# Mutations in a minibinder against a Hexamita inflata protein

The target is the Hexamita inflata protein annotated as "C-terminal", possibly a single domain of it.

Target sequence: MNQETQVALAEVTHKFYFLNDKQSKNEIILDYLKMQNVRKTIIFGNEQNDRLVSALKQNFTVQTVHSRMNLEQRETVFRDFLDNKTNCFFYLNFNYFNFADFERDVDISRIDQLVFFDYEGQEVYFKNIMLCAKAGFQCDVLTLVQSKVEKGKCKAMLQEIREIAETEVIEDE

Starting binder sequence: SKEERKKIIKGMIAIVAAMNKKVRKMLQEVDDTGGDPELREFLKDVRDGNRSMLKVLFELLNQ

Co-folded model of the target and the binder:
């Protein structure tokens, strides 16, 4: 694990919500965001989620980054967010390194919250929290973990980083 | 011992990281209230100094 990843792990506030099969990820995200003041938020997911986007529009100015958008269109959505023209966007696709062109602007930008709809593994998690760590303000990360396989992998990661990162796991019965 | 040294370094990392979380929160509050630009720049300097300290501490831990 490189030094920059270690610093990011130490500085980021990590929260994991372990869901059972009966719980709705949308409801948990909405409850989480409702309990905090409206803040600049990025949500990463693998599937289109029109219900979540519609619900978010009650309190946020929301845009979506779709797989059919070219790089320039994706950059415009992200730049609108960084310039405070919008305060939320939903990024479709689990491959987050498409933000490479944005990295130079992040350390002078406000990003309050990241929400990961899925746990895609340790390497993906470490890479994506770098966005939060490079932001100039306090950034909170919530990750939803539902499948048994994802929970096992996530718990293994938590064990590996427990001495350098403070993490919170929420699990309803 | 080498293990005792590592425990001390990890403890220092935890303290500096916790402090820097508070500094980043203060930056957030200054921005929320349209706060003093001089205070904002000072807090950014403190944040950046703490990040530099974390880098040194992890360098020591990794050796």
């Amino acid at each position: 694990m490189n030094q920059e990843t270690q610093v990011a792990l130490a500085e980021v506030t990590h929260k994991f919500y372990f869901l059972n099969d009966k719980q709705s990820k949308n409801e948990i995200i909405l409850d989480y965001l409702k309990m905090q003041n409206v803040r600049k938020t990025i949500i990463f997911g693998n599937e289109q989620n029109d219900r979540l986007v519609s619900a978010l529009k009650q309190n946020f100015t929301v845009q979506t980054v779709h797989s059919r958008m070219n790089l320039e269109q994706r950059e415009t959505v992200f730049r609108d967010f960084l310039d405070n023209k919008t305060n939320c966007f939903f990024y479709l696709n689990f491959n987050y390194f498409n933000f490479a062109d944005f990295e130079r602007d992040v350390d002078i930008s406000r990003i309050d919250q990241l929400v990961f709809f899925d746990y895609e593994g340790q390497e993906v998690y470490f890479k994506n929290i770098m966005l939060c760590a490079k932001a100039g303000f306090q950034c909170d990360v919530l990750t939803l973990v539902q499948s048994k396989v994802e929970k096992g992998k996530c718990k293994a990661m938590l064990q590996e980083i427990r001495e350098i990162a403070e993490t919170e796991v929420i699990e309803d019965e | 011992s080498k293990e005792e040294r590592k425990k001390i370094i990890k403890g220092m990392i935890a303290i500096v990281a916790a402090m820097n979380k508070k500094v980043r929160k203060m930056l957030q509050e200054v921005d929320d209230t349209g706060g003093d630009p001089e205070l904002r720049e000072f807090l950014k300097d403190v944040r950046d100094g703490n990040r530099s300290m974390l880098k040194v501490l992890f360098e020591l831990l990794n050796q």

All structures here are models, and every effect on binding is predicted from them rather than measured.

## Step 1: Q28N and L60E

Q28N with L60E is predicted to improve binding. In binder helix 1, Q28 hydrogen-bonds to target D112 and the Q138 backbone. The shorter N28 gives up D112, keeps the Q138 bond, packs against target F137 and Q138, and adds a backbone hydrogen bond to target R110. Binder D31 also gains a salt bridge to R110. Position 60, in helix 2, makes no lasting contact before or after, so the closer fit at 28 is the likelier explanation. Both mutations enter the parent sequence.

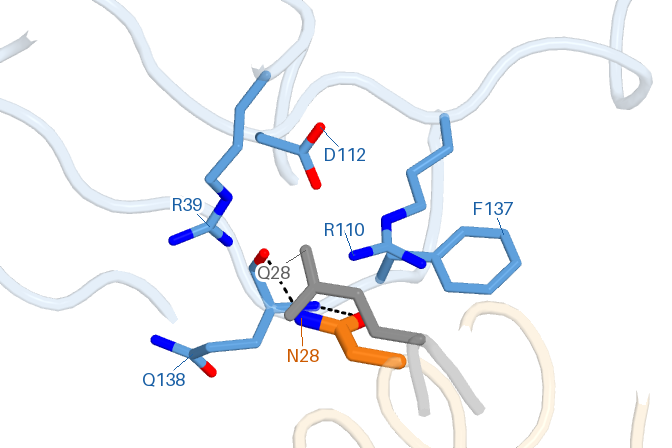
Q28N near target R110, D112, F137 and Q138, with the old side chain gray, the new one orange and target residues blue. Here and below, any dashes link polar atoms that lie close in one sampled model; the text goes by what most predictions agree on, which may be fewer bonds.

## Step 2: R24H and N62S

The R24H and N62S variant scores below the parent sequence. R24, in helix 1, forms a salt bridge with target E11 and lies against G136, F137 and Q138. Histidine, shorter and mostly neutral, reaches only Q138, and binder L27 and N28 also lose contact with F137. At the end of helix 2, S62 lacks the hydrogen bond from N62 to target Q6. Either loss could contribute, and neither mutation is kept.

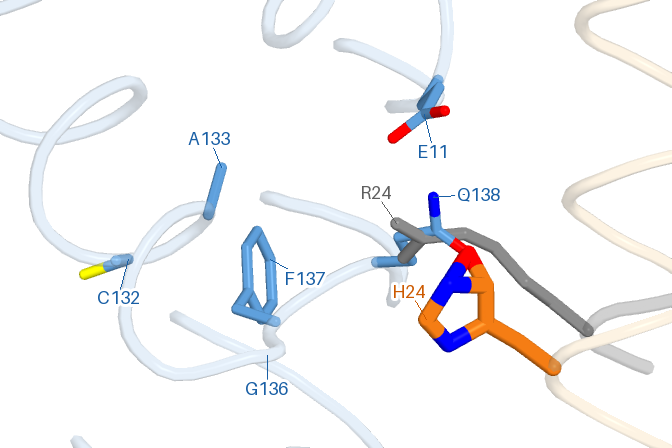
R24H with target E11, C132, A133 and G136 to Q138.

## Step 3: N20Q and K21R

The predicted effect of N20Q with K21R, both in helix 1, is positive. Q20 preserves the hydrogen bond to target E11 and, being longer, also packs against it. R21 retains the lysine's salt bridge to target E166 and adds a hydrogen bond to the target A10 backbone. Binder R24 gains bonds to the backbone of target C132, A133 and Q138. This richer network plausibly outweighs the lost contacts of binder D31 with R110 and L54 with E11. Both mutations are carried forward.

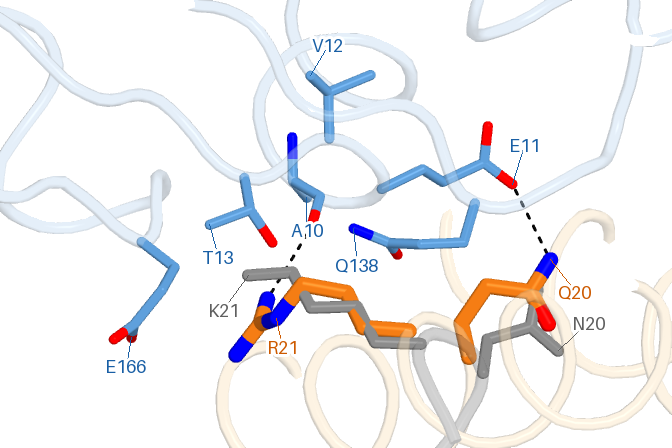
K21R and N20Q beside target A10, E11, Q138 and E166.

## Step 4: R24V and E59V

Combining R24V and E59V is predicted to be severely damaging. No reliable complex emerges, so the new contacts are unknown. In the parent sequence, R24 pairs with target E11 and hydrogen-bonds to the backbone of E11, C132, A133 and F137, which a valine side chain cannot do. E59, in helix 2, only grazes target Q3, making the arginine the more probable cause. The parent sequence stands.

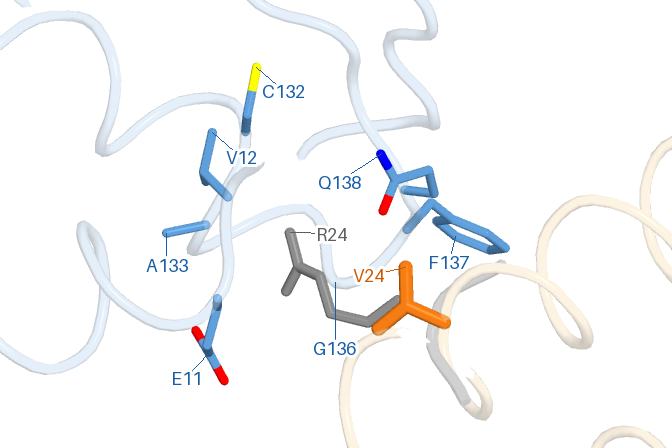
R24V laid onto the earlier design's pose, with target E11, C132, A133 and G136 to Q138.

## Step 5: R21K, N28F, D31E and K55L

Together, R21K, N28F, D31E and K55L strongly underperform in silico. K21 keeps the salt bridge to target E166 but not the bond to the A10 backbone. F28 lies against target R39, D112 and Q138 without the asparagine's hydrogen bonds. In helix 1, E31 trades target F137 for a salt bridge to R110, while binder D32 loses its own. In helix 2, L55 packs against target Q3, E4 and V7 but drops the backbone bond to Q3. The added packing apparently cannot replace the polar contacts, and all are discarded.

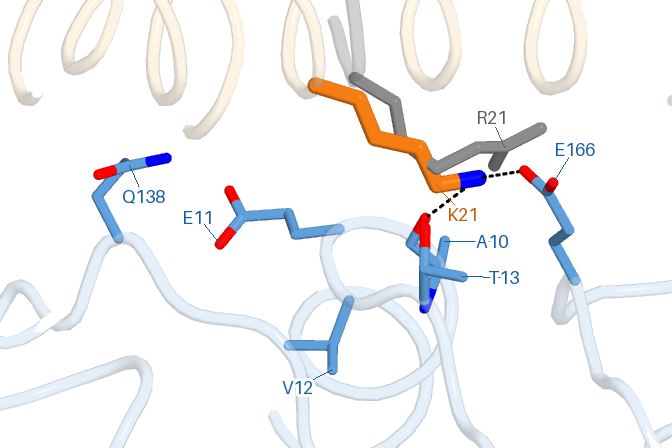
R21K near target A10, E11, Q138 and E166.

## Step 6: Q20H and L54H

Q20H with L54H is predicted to impair binding greatly. The model finds no dependable pose. Histidine at 20 may be unable to reproduce the flexible glutamine's bond to target E11. At 54, in helix 2, it puts a polar ring where leucine meets the hydrophobic target V7. These explanations cannot be separated, and the parent sequence is retained.

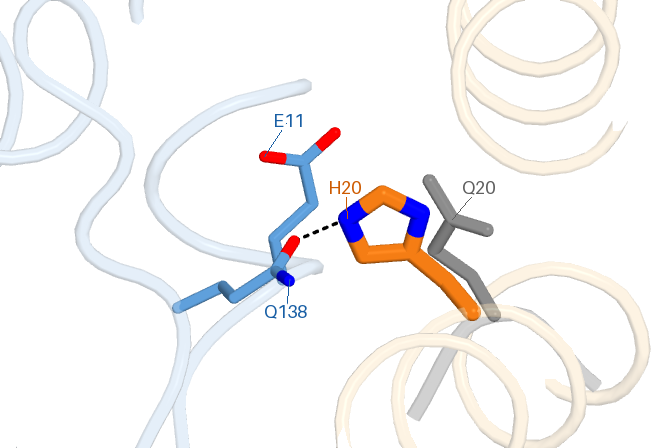
Q20H beside target E11 and Q138.

## Step 7: Q20M and F58W

With Q20M and F58W, the design scores far below the parent sequence. Its placement on the target is too uncertain to assign contacts. Methionine lacks the amide that bonds to target E11. F58, in helix 2, sits among target Q6, V7, A10 and I164, a site that may be too tight for tryptophan. Neither mutation is adopted.

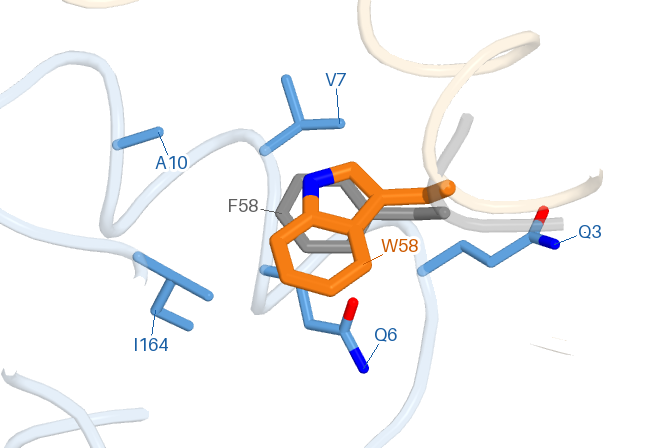
F58W among target Q3, Q6, V7, A10 and I164.

## Step 8: R21F and K25N

R21F and K25N have a large negative predicted effect. F21 touches only target Q138, abandoning the arginine's contacts with A10, E11 and E166. N25, in helix 1, packs against Q138 as the lysine does. Binder R47, in helix 2, exchanges its bond to the target G136 backbone for a salt bridge to D107. Removing a positive charge beside the acidic E11 and E166 seems the main cost. The pair is dropped.

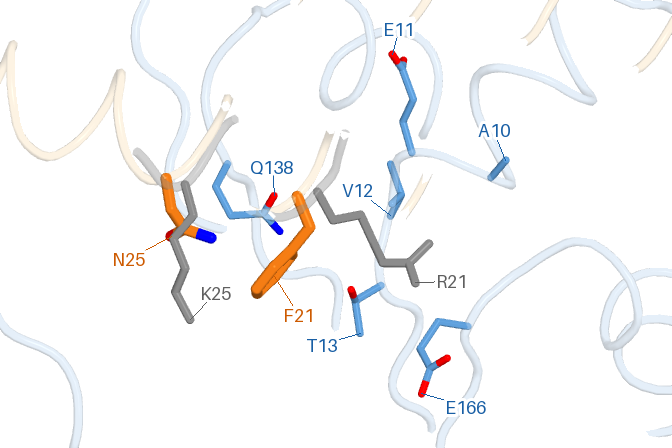
R21F and K25N with target A10, E11, Q138 and E166.

## Step 9: A14K, K25R, R40E and R51H

The set A14K, K25R, R40E and R51H is predicted to be advantageous. R25 gains a salt bridge to target D140, despite approaching the like-charged R39. In helix 2, H51 hydrogen-bonds to target E11, replacing the arginine's salt bridge and its bond to the A133 backbone. K14, in helix 1, merely brushes target E163, and position 40, in helix 2, stays out of contact. Binder R21 and R24 make new contacts with Q138, and D31 regains R110. The added salt bridges may explain the gain, though no mutation is tested alone. All four join the parent sequence.

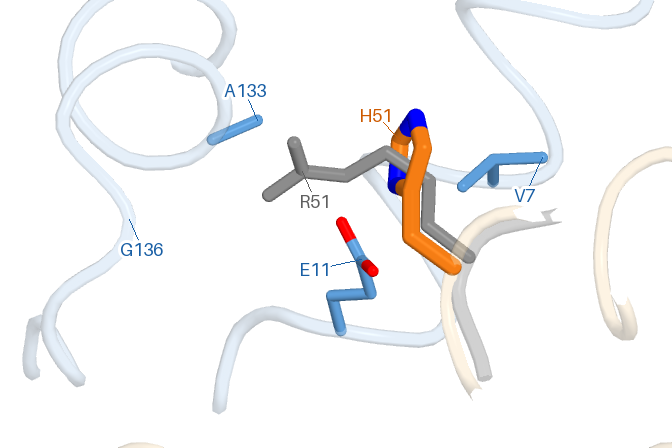
R51H near target V7, E11, A133 and G136.

## Step 10: Q20Y and N28L

Introducing Q20Y and N28L is predicted to impair binding. Y20 rests on target E11 without a hydrogen bond, and binder R24 loses its salt bridge there. L28 resembles asparagine in size but touches only target R110, forfeiting F137 and Q138. Both sites appear to prefer an amide, and new contacts from binder K14 to target R162, E163 and I164 do not compensate. The parent sequence is unchanged.

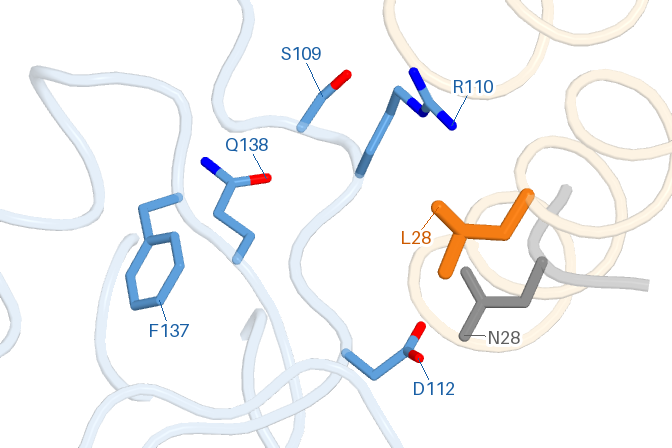
N28L beside target R110, D112, F137 and Q138.

## Step 11: R21K and D32Y

R21K paired with D32Y underperforms in silico. K21 still packs against target E11 and Q138 but bonds to neither the A10 backbone nor E166. In helix 1, Y32 lies against target R39 and gives up the aspartate's salt bridge to R110. A new salt bridge from binder E29 to R39 seems insufficient to offset these losses, and both mutations are rejected.

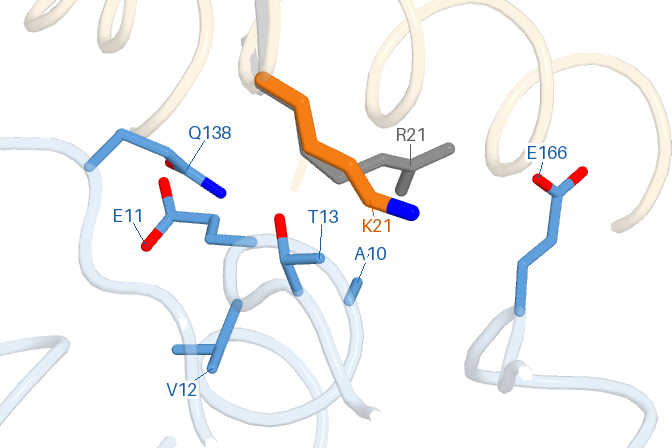
R21K with target A10, E11, Q138 and E166.

## Step 12: K2E, Q20M, R25K and K55I

For K2E, Q20M, R25K and K55I, the predicted effect is negative. Position 2, in helix 1, has no stable target contact. M20 packs against target E11 without bonding to it, K25 loses the salt bridge to target D140, and I55 keeps the backbone bond to target Q3 but not the packing. The lost polar contacts probably matter. Since a complex is still modelled with M20, the tryptophan may have contributed in step 7, although the parent sequence differs. None is kept.

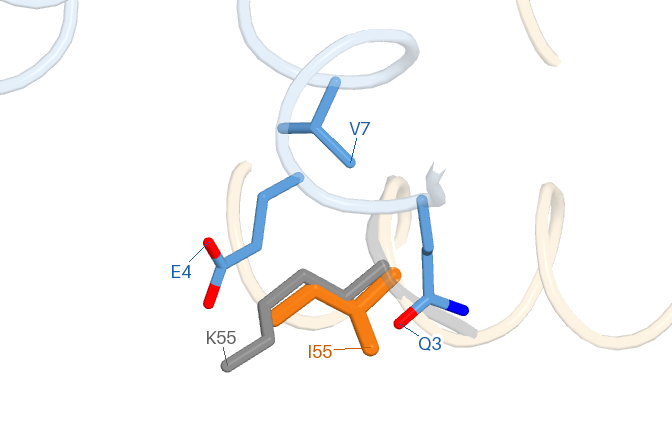
K55I near target Q3, E4 and V7.

## Step 13: K14M, D31E, D32E and K55F

The variant carrying K14M, D31E, D32E and K55F scores below the parent sequence. M14 grazes target E163 as the lysine does, both glutamates preserve the salt bridges to target R110, and F55 adds packing against target V7. Binder E59 loses a hydrogen bond to target Q3, but otherwise the contacts offer little explanation. The parent sequence remains in place.

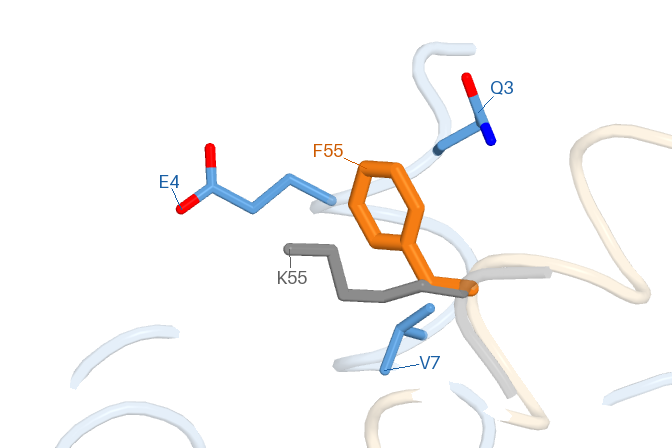
K55F beside target Q3, E4 and V7.

## Step 14: R21F, R24K, N28R and R47H

R21F, R24K, N28R and R47H are jointly predicted to be highly damaging. F21 and K24 each touch only target Q138. R28 pairs with target D112 but sits near the positive R39 and leaves R110, F137 and Q138. H47 no longer reaches target G136. Lysine preserves the charge at 24 without the bonds, suggesting that the site needs arginine's branched hydrogen-bonding group, although the other mutations confound this. All are discarded.

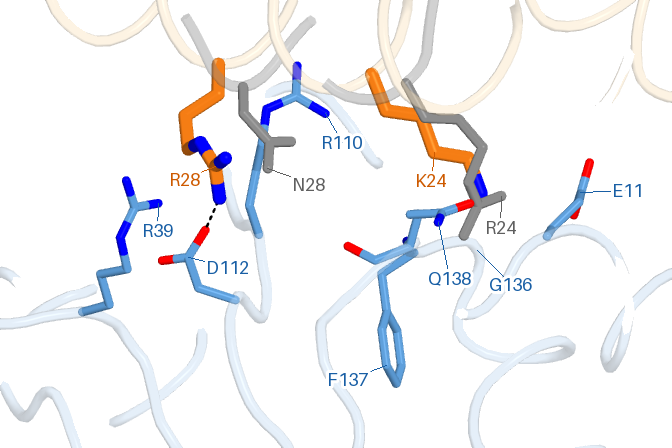
R24K and N28R with target E11, R39, R110, D112 and G136 to Q138.

## Step 15: N28A and D32L

N28A with D32L falls far below the parent sequence in silico. A28 makes only glancing contact with target Q138, and L32 has no persistent partner. Both positions thus release target R110, which probably loosens this end of helix 1. Neither mutation is carried forward.

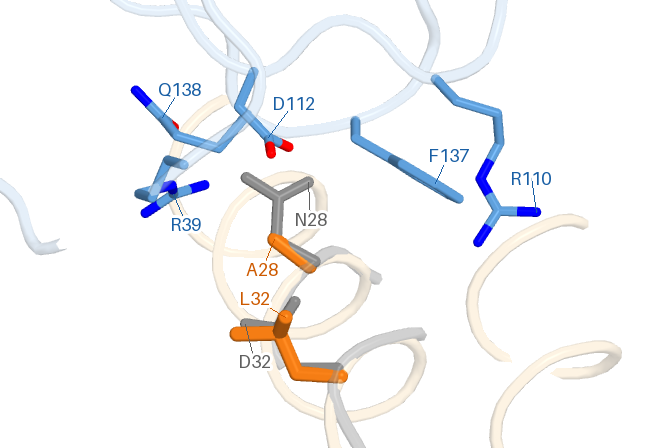
N28A and D32L near target R39, R110, F137 and Q138.

## Step 16: Q20L and F58M

Q20L and F58M are predicted to impair binding substantially. L20 packs against target E11 but cannot hydrogen-bond to it. M58 keeps target Q6, V7 and I164 and gains Q3, but loses A10, perhaps because a flexible chain fills the site less well than a ring. Binder R24 also loses contact with target A133 and G136. The parent sequence is retained.

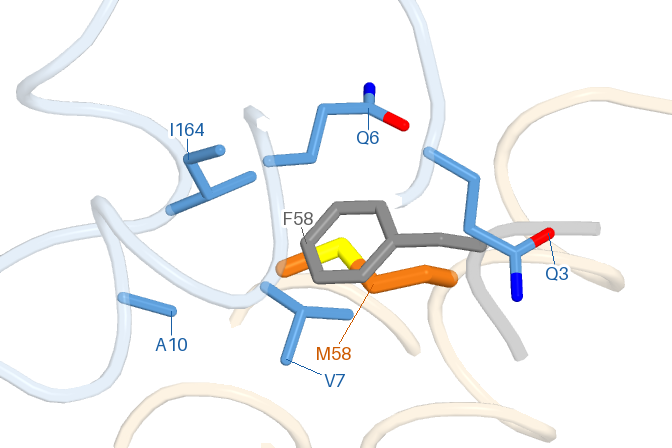
F58M among target Q3, Q6, V7, A10 and I164.

## Final design

The best design is the one from step 9, carrying A14K, N20Q, K21R, K25R, Q28N, R40E, R51H and L60E. It scores far above the starting binder in silico, and its interface is modelled with confidence.

Final binder sequence: SKEERKKIIKGMIKIVAAMQRKVRRMLNEVDDTGGDPELEEFLKDVRDGNHSMLKVLFEELNQ

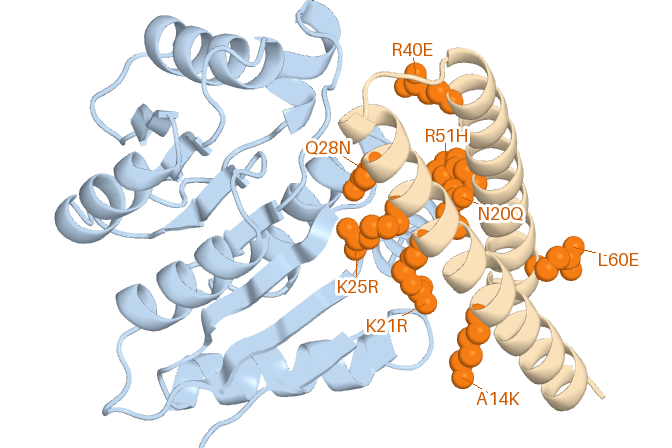
The whole final complex, with the target pale blue, the binder pale orange and side chains that differ from the start as orange spheres.

## What the predictions favor against this target

Every step combines mutations, so preferences at single positions are inferences. The predictions favor a polar network around target E11, built from binder Q20, R21, R24 and H51. Arginine suits 24, where it links E11 to the target backbone at C132, A133 and F137, and 21, where it reaches the A10 backbone and E166. Further along helix 1, they favor arginine at 25 for target D140, a small amide at 28 beside F137 and Q138, and aspartates at 31 and 32 for R110.

On helix 2, the favored design has R47 bonding to the target G136 backbone, hydrophobic L54 on V7, and F58 among Q6, V7, A10 and I164. Polar K55, E59 and N62 engage target Q3 and Q6.

The predictions argue against replacing R21 or R24, even with lysine, against exchanging the amides at 20 and 28 for hydrophobic or aromatic groups, and against removing the charge at 32. Variants with a hydrophobic residue at 55, histidine at 54, or tryptophan or methionine at 58 also score lower. Overall, they favor keeping hydrogen bonds and salt bridges over trading them for extra nonpolar packing.